Scientist: The target is the pyrroloquinoline quinone biosynthesis peptide chaperone PqqD, from Alphaproteobacteria: MTAQAPIGSDSKPRLPRGVRLKYDETRGEWLLLAPERVIKLDSIAVEILKRCDGNAGFDAIVDDLVAQFSAERGRVETDVRALLGELAAKRMVDL

The starting design is an antibody Fv: VH: EVQLQESGPSLVKPSQTLSLTCSVTGDSIILAGQSWIRKFPGNKLEYMGYIKLFGPPEYHPSLKSRISITRDTSKNQYYLQLNSVTTEDTATYYCASNDNDVWGAGTTVTVSS VL: DIVLTQSPATLSVTPGDSVSLSCRASQSIGNKLHWYQQKSHESPRLLIKYAAKLESGIPSRFSGSGSGTDFTLSINSVETEDFGMYFCQQSLSELYTFGGGTKLEIK

Predicted complex (target, then binder):
Amino acid sequence: MTAQAPIGSDSKPRLPRGVRLKYDETRGEWLLLAPERVIKLDSIAVEILKRCDGNAGFDAIVDDLVAQFSAERGRVETDVRALLGELAAKRMVDL
Amino acid sequence: EVQLQESGPSLVKPSQTLSLTCSVTGDSIILAGQSWIRKFPGNKLEYMGYIKLFGPPEYHPSLKSRISITRDTSKNQYYLQLNSVTTEDTATYYCASNDNDVWGAGTTVTVSS
Amino acid sequence: DIVLTQSPATLSVTPGDSVSLSCRASQSIGNKLHWYQQKSHESPRLLIKYAAKLESGIPSRFSGSGSGTDFTLSINSVETEDFGMYFCQQSLSELYTFGGGTKLEIK
């Protein structure tokens, strides 16, 4: 699939009720926890999801990550869209 | 269940580029992981590198000048390119998940004239 | 570079014996040491994460211990399916490294 479901520039991603980020001290890793599912997150995925507070728009999240990581905007947008799209399909992010 | 499958040539000539594909099923590669490991004759394992979300790729220092790991999320595949191969690159190549808890079956590549 | 040194290189035993395999790190890695088994013609299989956490589906005769620089994989009462290669791997560095392996073989 070459196109994701559109995430509008003013979409305000958030973690739905029952879904939360947790640092697992025993394993030294970040997890995204949901009632039926647990996903291990890499450090960049954690930074993306920390910004998914229901207040920041998609483009604002991308711009902030570009500034923080000094990364190419097209790459950041592509990867944020892919992660949020996949998690939304799993009902672990509301868009 | 996440499954990984390597594909590509079994024989490559010295000085050429080795190109391998990892096909992933059971989850998106964004969530499953994007790494390559090889096992040399003599059972030595080398972690070649990985890519993650938009951060810089991480490669074994001895390979940095000639390795590339890339992905195509629309095909749920990721790729290894190793340029300028020599007979010392003869190995079984594995793709693996982020924390190496799921491995592909491996593909043996011989570099020979 | 974090170097992992495994010893012995080969360990020959009779089924029923109990054994210990050593992995030593060139610097402290805390508990970020993981153990793999690889049988002939198979992919590596994760046994233990974080020095001592047994993975789901791995028999309880396997255990791990250690922290810092010295780590041990123990197999209580070796079974015939346990013969093969054992590797340790560190995850303190983003570029993981593996030990040279210990071959567990039938005497």

How does it sit?

Colleague: The structures are computed, so every effect on binding is a prediction, not a measurement. H: and L: mark the antibody's heavy and light chains, each numbered sequentially; unprefixed residues are the target's.

In CDR-H1, H:Leu31 rests against Ile39, Glu86, Leu87 and Lys90. In CDR-H2, H:Phe54 sits among Ile44, Ile48, Leu65, Phe69 and Val76, touches Arg75 and makes a backbone hydrogen bond to Asp79. CDR-L2 meets Arg27 and Glu29.

Scientist: With that as the parent, what does H:K52Q/H:F54L/L:K49D/L:Y50D do?

Colleague: The design is far less likely to bind, by the model. In the parent, H:Lys52 touches Ile44 beside H:Phe54's hydrophobic patch, framework L:Lys49 lies near Lys40, and L:Tyr50 hydrogen-bonds to Glu29. The aspartates might repel Glu29, but no reliable pose emerges to show that.

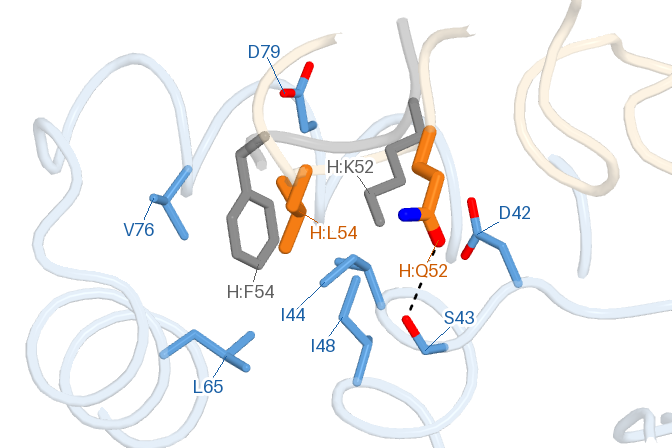
H:F54L/H:K52Q near Ile44, Ile48 and Asp79, with old side chains gray, new ones orange and target residues blue. Here and below, any dashes link polar atoms that lie close in one sampled model; some don't hold up in repeat predictions, and the text doesn't count them.

Scientist: What about H:K52Y alone?

Colleague: The model makes binding far less likely. A flexible, positive side chain against Ile44 becomes a bulky, neutral ring. Shape or charge could matter, though the new contacts cannot be placed.

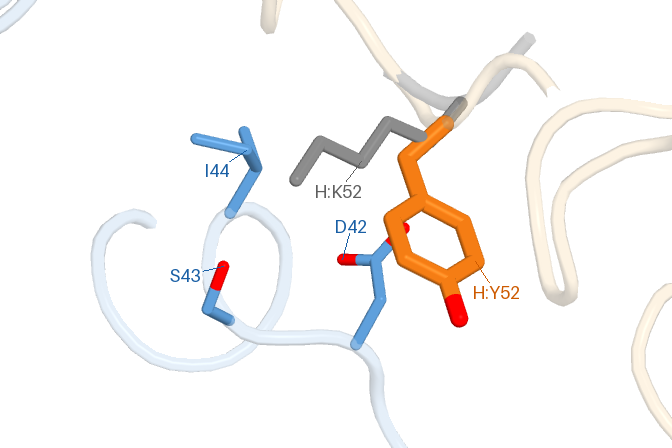
H:K52Y beside Asp42, Ser43 and Ile44.

Scientist: And H:L31V/H:K52R/H:D101G/L:L92E?

Colleague: Predicted binding is much less likely, and the pose is uncertain. Valine may fall short of the surface H:Leu31 covers, but the Ile44 neighbor H:Lys52 changes too. In the parent, CDR-H3's H:Asp101 only grazes Lys40, and CDR-L3's L:Leu92 has no lasting contact.

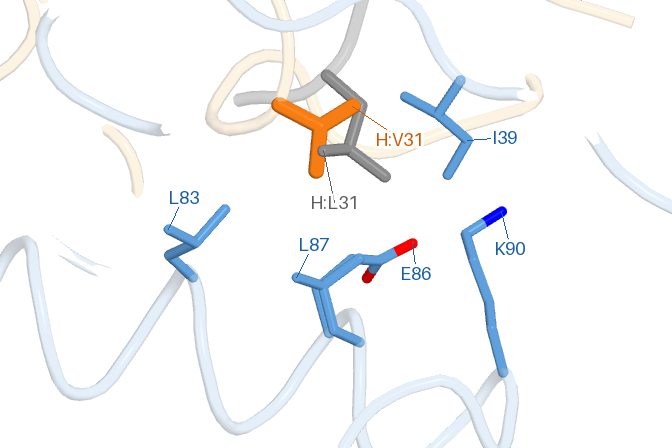
H:L31V among Ile39, Leu83, Glu86, Leu87 and Lys90.

Scientist: How does H:L31V/H:F54L/H:D101P/L:K53I fare?

Colleague: It is far less likely to bind, according to the model. Both central hydrophobic side chains shrink, proline constrains CDR-H3, and a positive charge near Arg27 disappears. Lost packing is plausible, but there is no dependable structure to inspect.

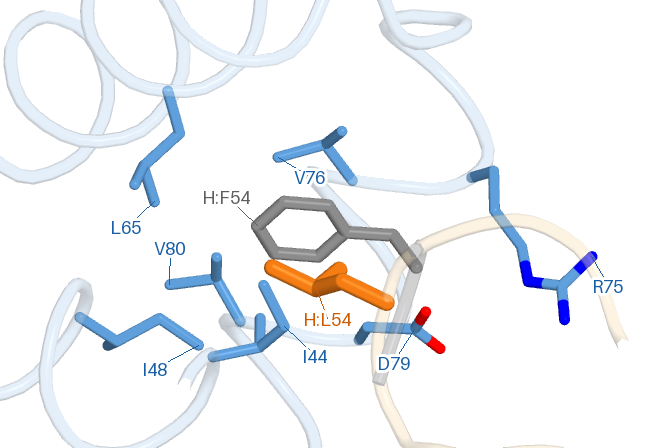
H:F54L with Ile44, Ile48, Leu65 and Val76.

Scientist: What happens with H:S28L/H:L31R/H:L53I/H:F54L?

Colleague: The modeled chance of binding drops sharply. In the parent, H:Ser28 touches Glu86 and H:Leu53 meets Ile44, Ala45 and Asp79; the new arrangement is unresolved. H:Arg31 could bring an unwelcome charge beside Leu87 and Lys90, though its effect is not isolated.

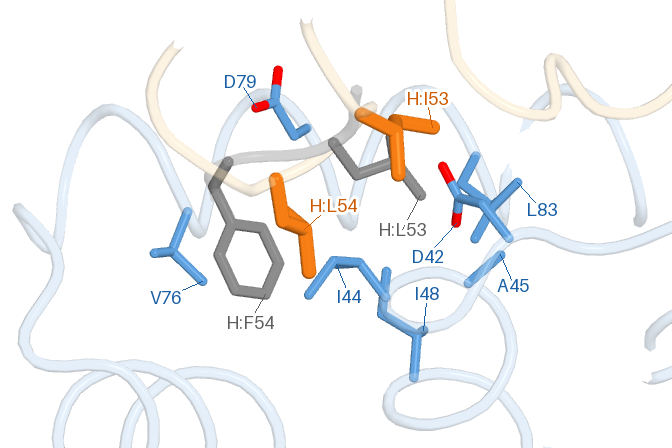
H:F54L/H:L53I near Ile44, Ala45, Ile48 and Asp79.

Scientist: And H:L31F/H:A32Q/H:F54L/H:N100S?

Colleague: This design is more likely to bind, by the model, and becomes the parent. H:Phe31 keeps leucine's contacts, adds Leu41 and Leu83, and forms a backbone-to-backbone hydrogen bond with Asp42. H:Gln32 reaches Lys40 and Leu41, where alanine made no stable contact, and H:Gly33 gains a backbone bond to Asp42. H:Leu54 retains the hydrophobic patch, while position H:100 stays off the target.

The larger ring at H:31 may fill its site better, though the changes share the credit. Leucine at H:54 is evidently tolerable in this company.

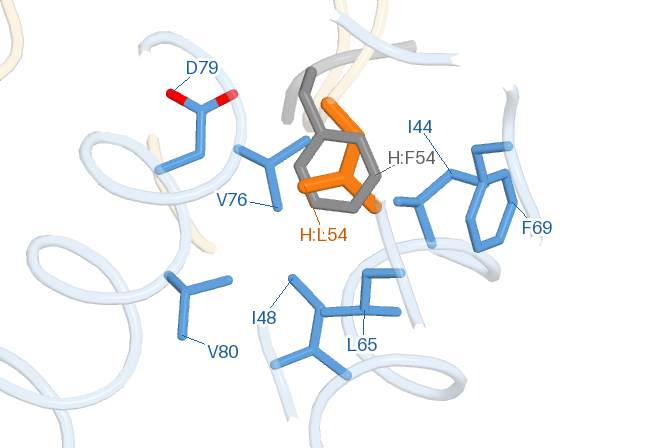
H:F54L among Ile44, Ile48, Leu65, Phe69 and Val76.

Scientist: What does H:G33S/H:G55E do?

Colleague: Binding becomes more likely in the model, and both changes carry forward. H:Glu55 leans on Ile44, whereas glycine only brushed Arg75. Yet H:Ser33 lacks glycine's bond to Asp42, and H:Leu54 loses Leu65, so the contacts do not readily explain the gain.

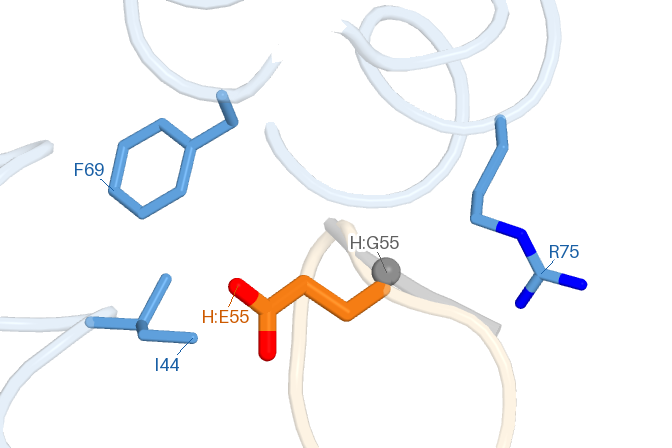
H:G55E near Ile44, Phe69 and Arg75.

Scientist: How about H:K52R by itself?

Colleague: The model rates it more likely to bind, making it the parent. Arginine keeps lysine's Ile44 contact and adds a salt bridge with Asp42 and a hydrogen bond to Ser43. Its long, positive side chain probably reaches polar partners that lysine misses and tyrosine suits poorly. The earlier combination containing it concealed this potential, although that had a different parent.

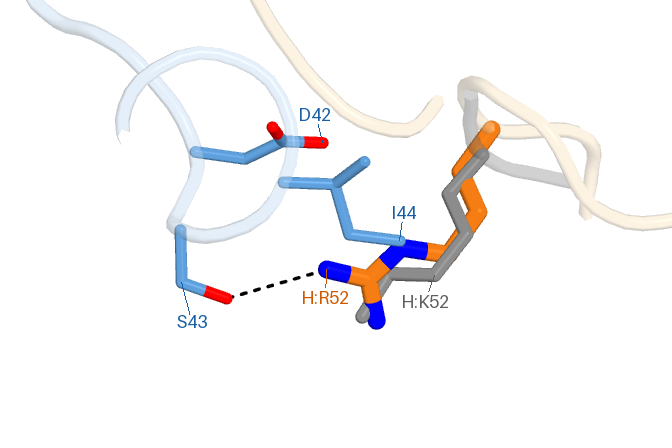
H:K52R beside Asp42, Ser43 and Ile44.

Scientist: And H:I30V/H:D99E?

Colleague: This pair raises the predicted likelihood of binding and is kept. H:Val30 preserves isoleucine's contacts with Ala82, Leu83 and Glu86. In CDR-H3, H:Glu99 touches Asp42 despite their like charges, where the parent's aspartate had no steady partner. H:Ser33 gains hydrogen bonds to Asp42, which may outweigh that repulsion. Meanwhile, H:Glu55 moves from Ile44 to Phe69, and H:Leu53 leaves Ile44 and Ala45.

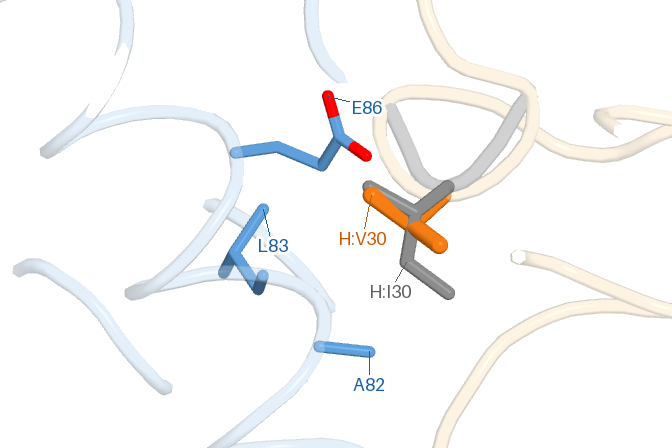
H:I30V with Ala82, Leu83 and Glu86.

Scientist: What comes of H:V30P/H:Q32L/H:L53M/H:E55V?

Colleague: By the model, it is far less likely to bind. H:Met53 spreads over more hydrophobic surface, and H:Val55 trades Phe69 for Ile44 and Arg75. However, H:Pro30 loses Ala82 and Leu83, H:Leu32 loses glutamine's bond to the Lys40 backbone, and H:Phe31 leaves Ile39 and Leu41. Extra CDR-H2 contact apparently cannot repay a disturbed CDR-H1.

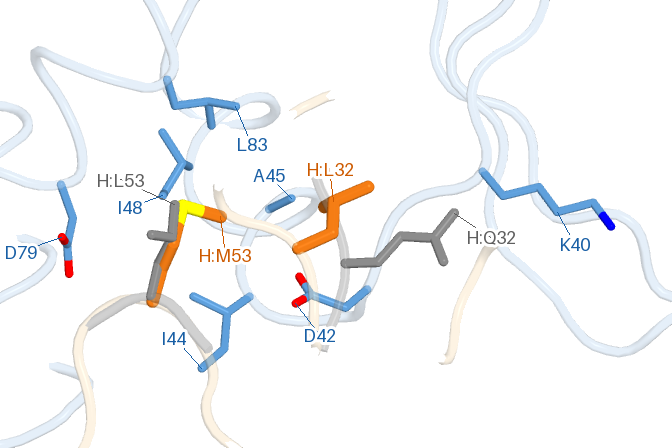
H:L53M/H:Q32L near Lys40, Ile44, Ile48 and Leu83.

Scientist: And H:D27P/H:S33N/L:K49R/L:S56N?

Colleague: Binding is predicted to be much less likely. H:Asn33 touches Asp42 without serine's hydrogen bonds. L:Arg49 loses the salt bridge this parent's lysine makes with Glu29 and puts its charge near Arg27, while L:Tyr50 lets go of Gly28. Those polar losses may be the cause, since H:27 and L:56 have little contact before or after.

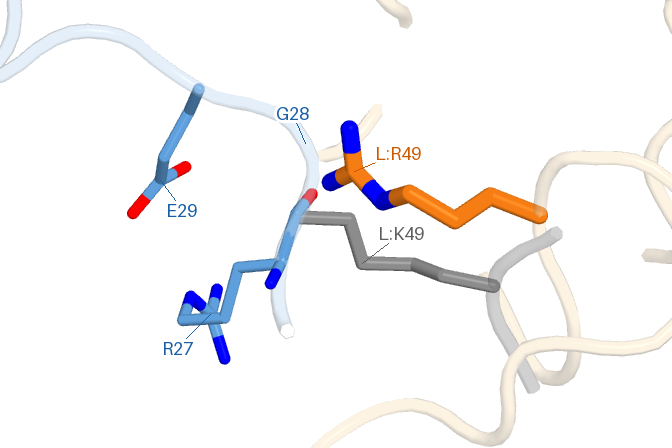
L:K49R beside Arg27, Gly28 and Glu29.

Scientist: What about H:S28Y/H:S33H/H:R52N/L:E55I?

Colleague: The computed likelihood of binding falls steeply. H:Tyr28 loses serine's Glu86 contact, H:His33 keeps only the backbone bond to Asp42, and H:Asn52 exchanges Ile44 for a hydrogen bond to Asp42. L:Ile55 gives up a faint Arg27 contact. H:Val30 also leaves Ala82 and Leu83, suggesting that the bulkier residues displace CDR-H1.

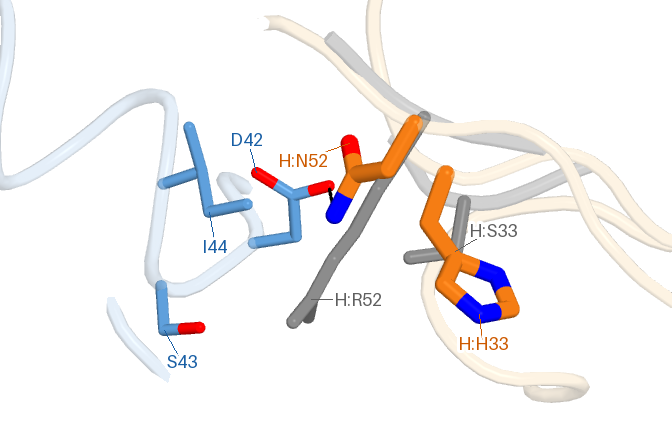
H:R52N/H:S33H near Asp42, Ser43 and Ile44.

Scientist: How does L:K53I do alone?

Colleague: It is about as likely to bind, by the model, so the parent stays. Lysine's hydrogen bonds to the Glu25 and Thr26 backbone give way to isoleucine lying against Arg27. Those bonds seem dispensable, or the new contact compensates.

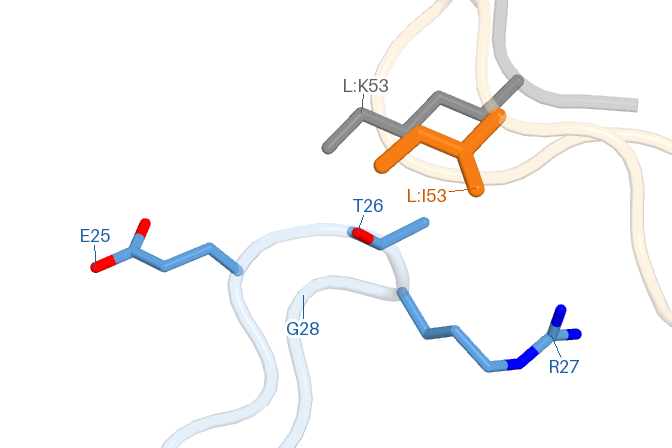
L:K53I with Glu25, Thr26, Arg27 and Gly28.

Scientist: And H:V30A/H:Q32N/H:S33E/L:Y50H?

Colleague: The model finds this far less likely to bind. H:Ala30 retains only Ala82, the shorter H:Asn32 loses the Lys40 backbone bond, and H:Glu33 replaces hydrogen bonds to Asp42 with a like charge. L:His50 also loses tyrosine's hold on Gly28. Repulsion and reduced reach may both contribute.

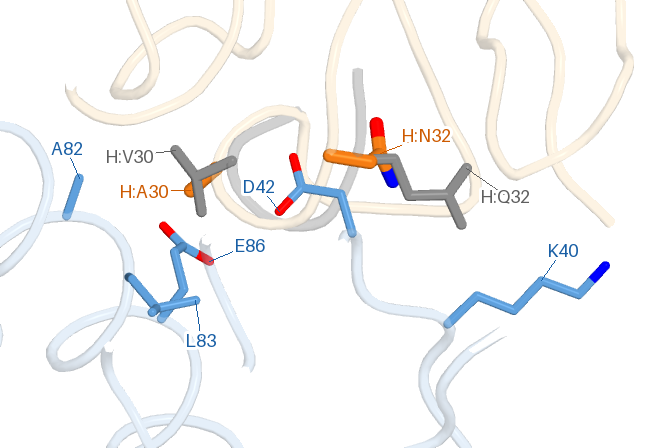
H:V30A/H:Q32N near Lys40, Asp42, Ala82 and Leu83.

Scientist: What does H:P57A/L:K53T do?

Colleague: The predicted chance of binding is essentially unchanged, and the parent stays. Neither residue at H:57 in CDR-H2 engages the target. L:Thr53 merely skims Thr26, again suggesting that lysine's backbone partners contribute little.

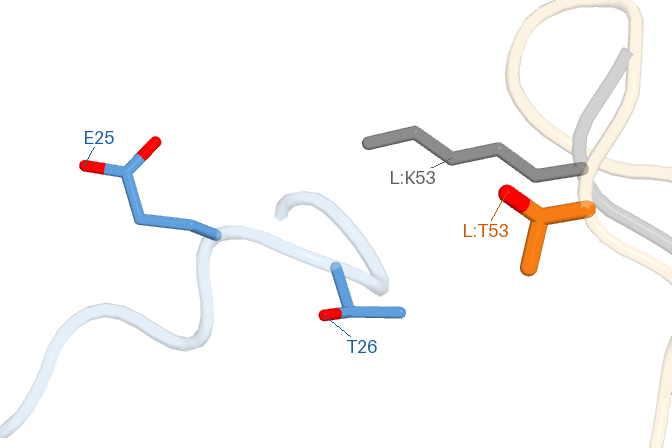
L:K53T beside Glu25 and Thr26.

Scientist: Which design comes out best overall?

Colleague: The one carrying H:I30V/H:L31F/H:A32Q/H:G33S/H:K52R/H:F54L/H:G55E/H:D99E/H:N100S. By the model, it is far more likely to bind than the start, with a confidently predicted interface.

Its sequence is: VH: EVQLQESGPSLVKPSQTLSLTCSVTGDSIVFQSQSWIRKFPGNKLEYMGYIRLLEPPEYHPSLKSRISITRDTSKNQYYLQLNSVTTEDTATYYCASNESDVWGAGTTVTVSS VL: DIVLTQSPATLSVTPGDSVSLSCRASQSIGNKLHWYQQKSHESPRLLIKYAAKLESGIPSRFSGSGSGTDFTLSINSVETEDFGMYFCQQSLSELYTFGGGTKLEIK

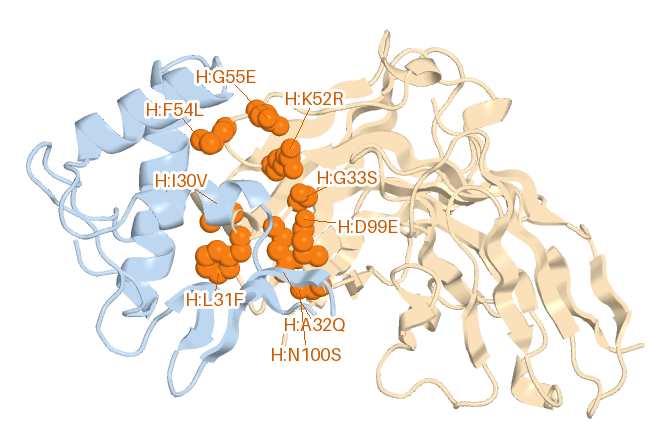
The whole complex, with the target pale blue, the binder pale orange and side chains that differ from the start as orange spheres.

Scientist: So what does this target want from a binder?

Colleague: The predictions favor hydrophobic anchors: an aromatic H:Phe31 against Ile39, Leu41, Leu83 and Leu87, a branched H:Val30 beside it, and H:Leu54 among Ile44, Ile48, Phe69 and Val76. Between them, they favor H:Gln32 reaching the Lys40 backbone and a small, polar H:Ser33 bonding to Asp42. Arginine at H:52 is the only gain shown by a lone change, although it retains just its Ile44 contact in the best design. Framework salt bridges join H:Arg71 to Asp79 and L:Lys49 to Glu29, and L:Tyr50 holds Gly28, while L:53 tolerates isoleucine or threonine.

The predictions argue against tyrosine at H:52. Less certainly, since the changes came in groups, they also disfavor valine or arginine at H:31, larger or acidic residues at H:33, replacing L:Lys49 or L:Tyr50, and adding hydrophobic contact at the expense of CDR-H1's fit.